Scientist: The target is the T9SS type A sorting domain-containing protein from Psychroserpens: MTYNGLINLLTLNSPRPIDTIEVFNMLGQRIIGVDSQNTIQNIDMSNVQSGAYIVMVSIGDQTKAIRVIKQ

The starting nanobody, numbered sequentially, is: QVQLQESGGGLVQAGSSLRLACAATGSFYNVLWMGWYRQAPGKQRGMVAIIYSDGGINYADSVKGRFTISRDNAKNTVYLQMNSLKPEDTATYYCHALNSEDDINSDLYYAYWGQGTQVTVSS

All structures and binding effects here are computed, not measured.

Are Leu32Arg in the binder's CDR1 and Tyr110Asn in CDR3 expected to increase affinity?

Colleague: No, a decrease is expected. Neither the start nor this variant docks reliably, so contacts offer no explanation.

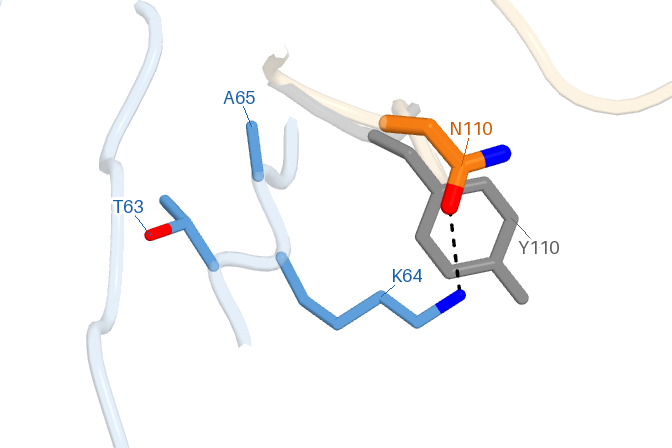
Tyr110Asn beside target Thr63, Lys64 and Ala65, with old side chains gray, new ones orange and target residues blue. The close-ups each come from a single predicted structure, whose polar contacts are dashed; some don't hold up in repeat predictions, and the text doesn't count them.

Scientist: How does Trp33Arg in CDR1 with Asp107Gly in CDR3 compare with the start?

Colleague: It is predicted to bind worse. Its placement is also uncertain, leaving the cause unclear.

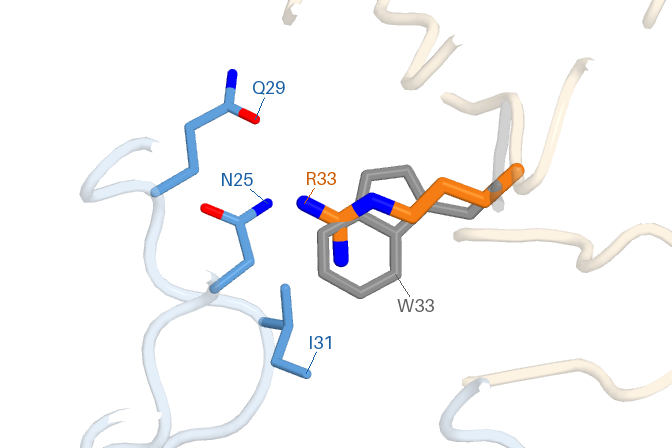
Trp33Arg near target Asn25, Gln29 and Ile31, with the old binder overlaid on the new pose.

Scientist: Do Ser106Pro and Tyr109Phe, both in CDR3, damage binding?

Colleague: No, predicted binding improves, making this the current lead. A credible pose emerges: Phe109 rests against target Ala65 and Arg67 and forms a backbone hydrogen bond with Ala65. Pro106 has no consistent contact but may stiffen the loop. Either substitution could be responsible.

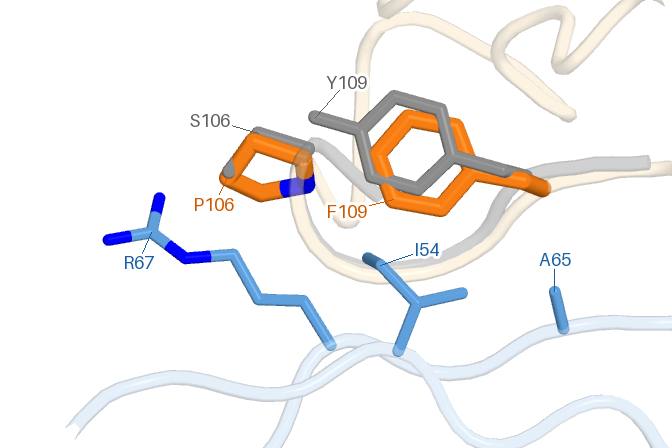
Tyr109Phe and Ser106Pro with target Ile54, Ala65 and Arg67.

Scientist: Tyr52 in CDR2 hydrogen-bonds to the backbone of target Met26, and Glu101 in CDR3 forms a salt bridge with target Lys64. Should Tyr52Phe with Glu101Thr raise affinity?

Colleague: No, a large decrease is expected, and the pose becomes unreliable. Removing the hydroxyl and the charge probably costs both interactions.

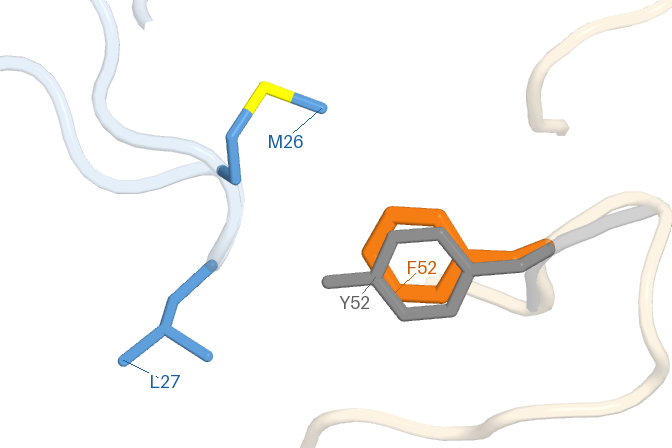
Tyr52Phe near target Met26 and Leu27, overlaid on the earlier pose.

Scientist: Ile50 in CDR2 grazes target Leu27 and Gly28. In CDR3, His96 touches target Met56, Leu108 touches Ile66, and Asp107 lies against Arg67, backbones hydrogen-bonded. How does combining Ile50Tyr, His96Thr, Asp107Trp and Leu108Phe compare with the current lead?

Colleague: It binds far worse in the prediction, with no dependable pose. Three larger aromatics may crowd the interface, but no single culprit can be identified.

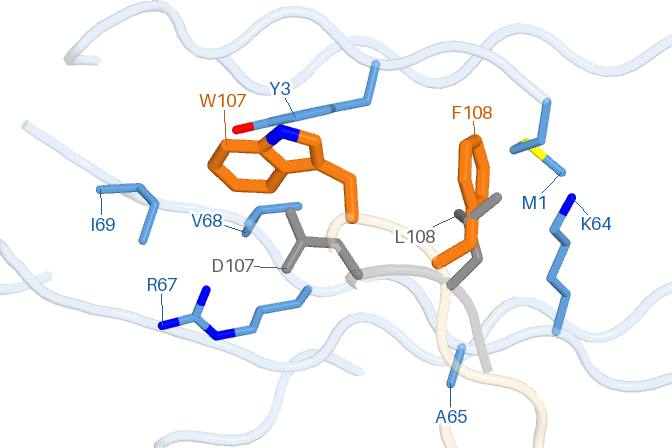
Asp107Trp and Leu108Phe with target Met1, Tyr3, Lys64, Ala65 and Arg67 through Ile69.

Scientist: Do Tyr52Leu and Phe109Leu, replacing the rings by target Met26 and Ala65, harm binding?

Colleague: Yes, predicted binding suffers greatly and docking becomes uncertain. Leucine lacks both tyrosine's hydroxyl and phenylalanine's broad face, and either might matter.

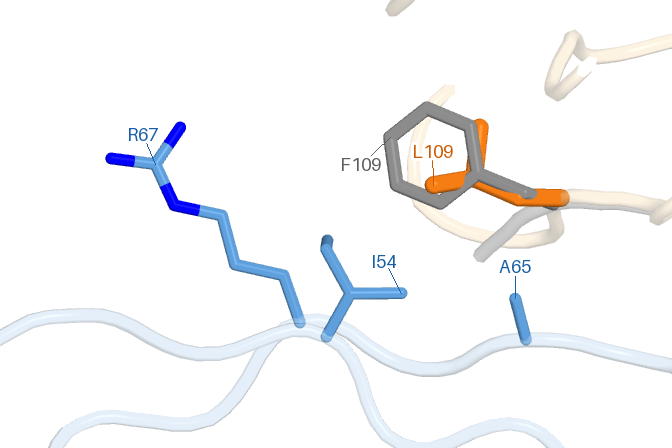
Phe109Leu with target Ile54, Ala65 and Arg67.

Scientist: Are Leu108Ala and Phe109Asn, at the contacts with target Ile66, Ala65 and Arg67, expected to strengthen binding?

Colleague: No, a steep drop is expected, without a trustworthy pose. Both shed nonpolar surface that probably helps hold CDR3 along that target strand.

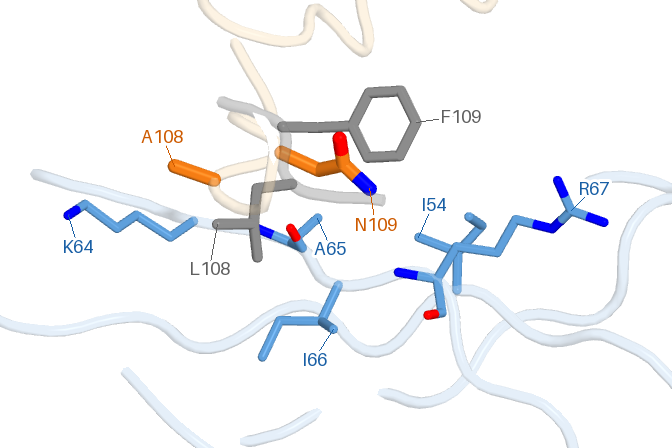
Phe109Asn and Leu108Ala near target Ile54 and Lys64 through Arg67, overlaid on the earlier pose.

Scientist: Leu32 touches target Met26 and Ile54, while Asp107 adjoins target Arg67. How does Leu32Met with Asp107Leu compare?

Colleague: Modelled binding is far worse, with no settled pose. Methionine stays hydrophobic, so losing the negative charge beside arginine is a plausible, unproven cause.

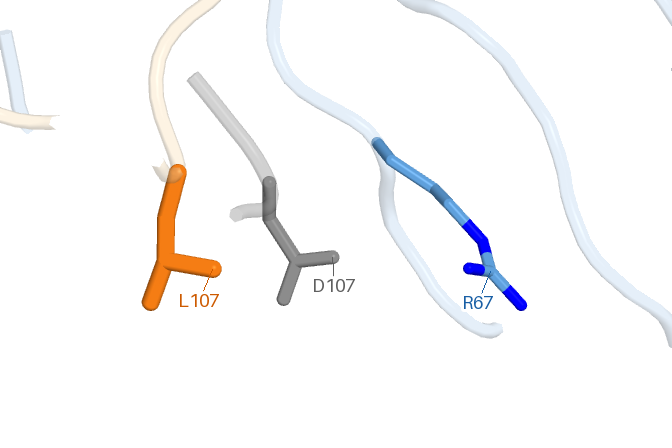
Asp107Leu near target Arg67, overlaid on the earlier pose.

Scientist: At those same contacts, do Leu32Val and Asp107Ser damage binding?

Colleague: They do, severely, in the prediction, and the pose is again doubtful. Valine has less reach, and serine, though polar, cannot replace aspartate's charge.

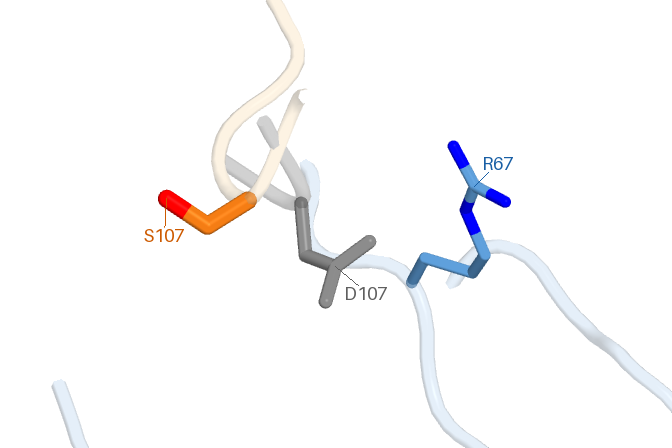
Asp107Ser with target Arg67.

Scientist: Should Ile50Tyr, by target Leu27 and Gly28, and Asp107Pro, by target Arg67, increase affinity?

Colleague: No, a large decrease is expected, with no reliable placement. Proline lacks both the charge and a backbone NH for strand pairing, while tyrosine may be too bulky.

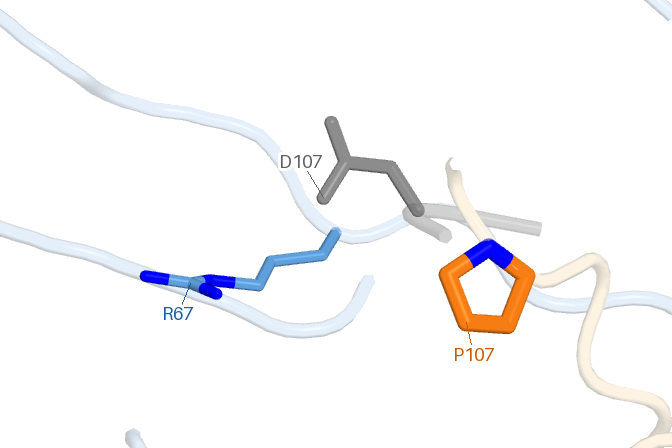
Asp107Pro near target Arg67, overlaid on the earlier pose.

Scientist: In CDR3, Ser100 has no consistent contact and Tyr110 leans on target Lys64. How does Ser100Tyr with Tyr110Asp compare?

Colleague: It is predicted to bind better and becomes the current lead. Asp110 forms a salt bridge with target Lys64, Tyr100 brushes Arg67, and the binder's Phe109 now also reaches Ile54. Charge pairing is a likely contributor, though the substitutions aren't separated.

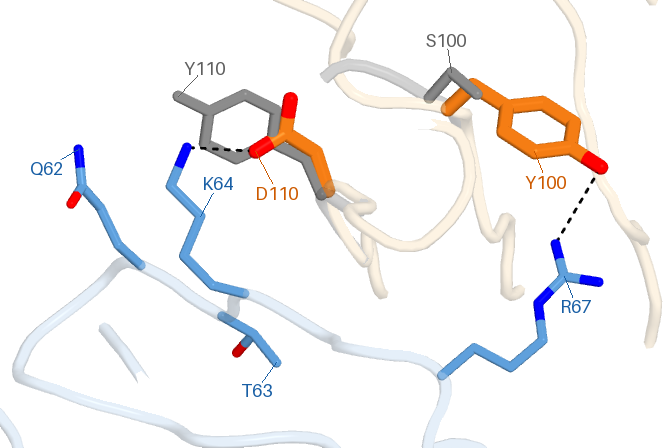
Tyr110Asp and Ser100Tyr with target Gln62, Thr63, Lys64 and Arg67.

Scientist: Leu98 in CDR3 sits against target Ile54, and Tyr100 skims Arg67. Do Leu98Gly and Tyr100Asp hurt binding?

Colleague: Yes, computed binding suffers greatly and the pose loses definition. Glycine removes a hydrophobic contact and may loosen the loop. An acid near arginine evidently doesn't guarantee a gain.

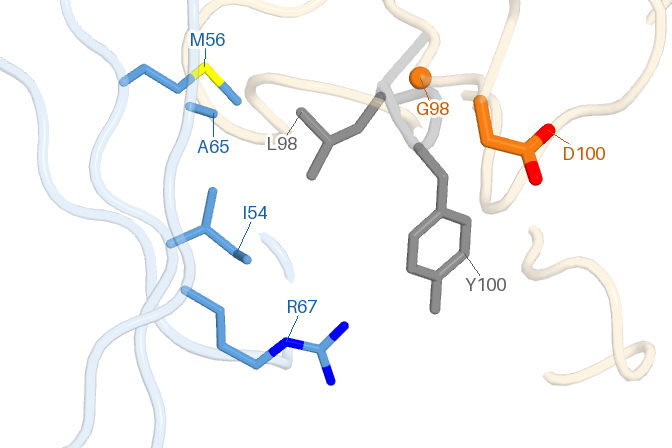
Leu98Gly and Tyr100Asp near target Ile54, Met56, Ala65 and Arg67, overlaid on the earlier pose.

Scientist: Neither Phe28 in CDR1 nor Asp103 in CDR3 consistently touches the target. Are Phe28Leu and Asp103Pro expected to raise affinity?

Colleague: No, a decrease is expected. The replacements make no lasting contact either, so contacts don't explain it.

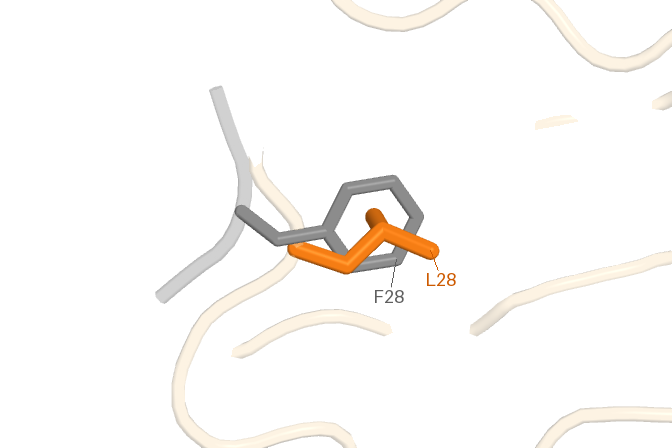
Phe28Leu, with no target residue close enough to draw.

Scientist: Tyr52 bonds to target Met26, and Leu108 touches target Ile66. How does Tyr52Trp with Leu108Glu compare?

Colleague: It is predicted to bind far worse, with uncertain docking. Tryptophan probably cannot reproduce the hydroxyl's bond, and glutamate puts charge against a hydrophobic partner.

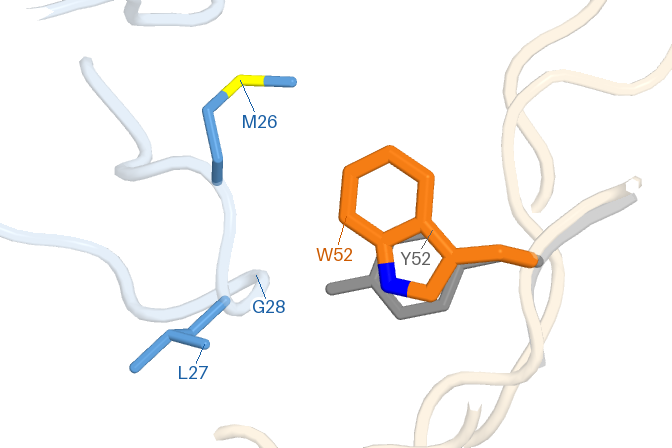
Tyr52Trp with target Met26, Leu27 and Gly28.

Scientist: Ala111 in CDR3 touches target Met56 and Thr63, with a backbone hydrogen bond to Thr63. Does Ala111His damage binding when joined by Tyr100Gln, at the light contact with target Arg67?

Colleague: It does; predicted binding falls sharply. His111 keeps both partners and adds target Lys64, while Gln100 loses its contact. Histidine may strain a snug site, or the tyrosine ring may be missed.

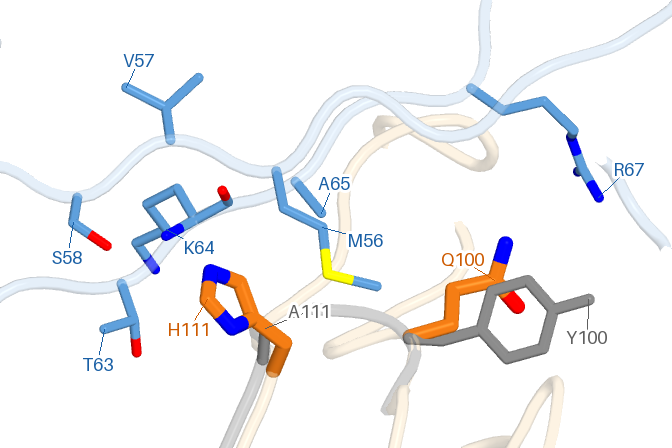
Ala111His and Tyr100Gln with target Met56 through Ser58, Thr63 through Ala65, and Arg67.

Scientist: Leu32 now touches target Ile54, and Tyr100 grazes Arg67. Should Leu32Ile with Tyr100Ile increase affinity?

Colleague: No, a large decrease is expected, with no credible pose. Both stay hydrophobic, so shape may matter: isoleucine branches close to the backbone.

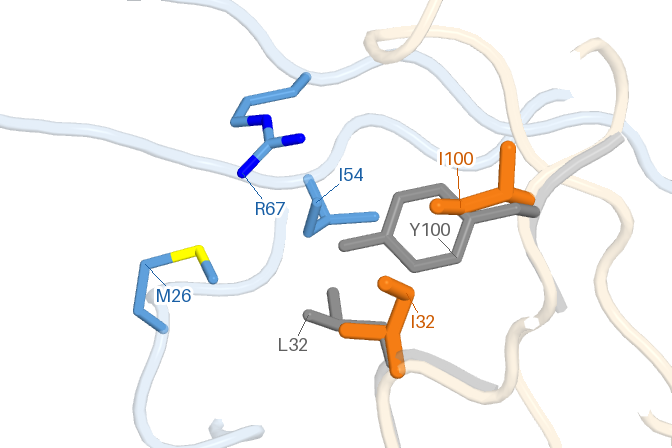
Leu32Ile and Tyr100Ile with target Met26, Ile54 and Arg67.

Scientist: Leu32 touches target Ile54, while Phe28, Gly56 in CDR2 and Ile104 in CDR3 lack consistent contacts. How does combining Phe28Leu, Leu32Tyr, Gly56Ser and Ile104Tyr compare?

Colleague: It is predicted to bind better and becomes the current lead. Tyr32 rests on target Met26 instead, and aromatic rings often suit methionine. The other three still lack steady contacts but could act indirectly. Phe28Leu also appeared in a losing trial, and no substitution earns sole credit.

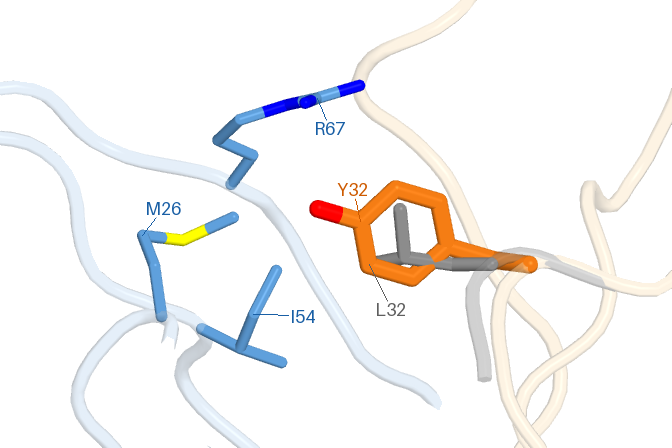
Leu32Tyr with target Met26, Ile54 and Arg67.

Scientist: Which design is best overall?

Colleague: That one, predicted to bind far better than the start, though its interface is only moderately certain. It carries Phe28Leu, Leu32Tyr, Gly56Ser, Ser100Tyr, Ile104Tyr, Ser106Pro, Tyr109Phe and Tyr110Asp: QVQLQESGGGLVQAGSSLRLACAATGSLYNVYWMGWYRQAPGKQRGMVAIIYSDGSINYADSVKGRFTISRDNAKNTVYLQMNSLKPEDTATYYCHALNYEDDYNPDLFDAYWGQGTQVTVSS

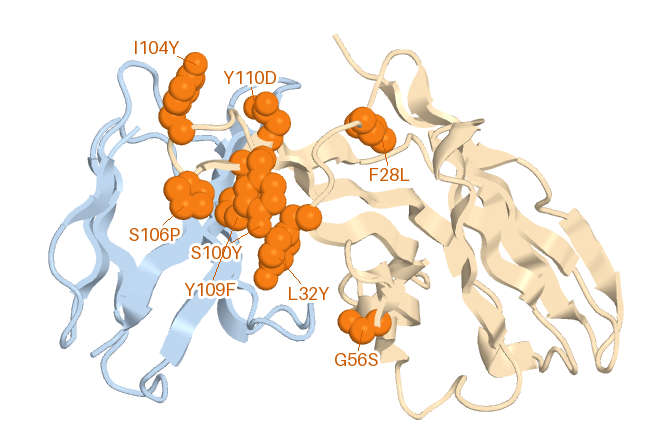
The final complex, target pale blue and binder pale orange, with side chains changed from the start as orange spheres.

Scientist: What does this target want from a binder?

Colleague: The predictions favor a CDR3 that runs along the target's strand from Thr63 to Arg67, with backbone hydrogen bonds from binder positions 106, 107, 109 and 111. Acids meet that strand's positive charges: Glu101 and Asp110 pair with target Lys64, and Asp107 with Arg67. Nonpolar side chains cover its hydrophobic surface: Leu98 and Phe109 on target Ile54, Leu108 on Ile66, and small Ala111, alongside His96, on Met56.

At the target's Met26 to Arg30 loop, they favor aromatic Tyr32 and Trp33 against Met26, and backbone hydrogen bonds from Tyr52, Asn58 and framework Tyr37. Framework Met47 and Gln44 add contacts there.

Because substitutions always came in groups, the warnings are inferences. The predictions discourage replacing Tyr52, Tyr100 or Asp107, removing Glu101's charge, shrinking Leu98, Leu108 or Phe109, putting charge at 108, and adding bulk at 50 or 111.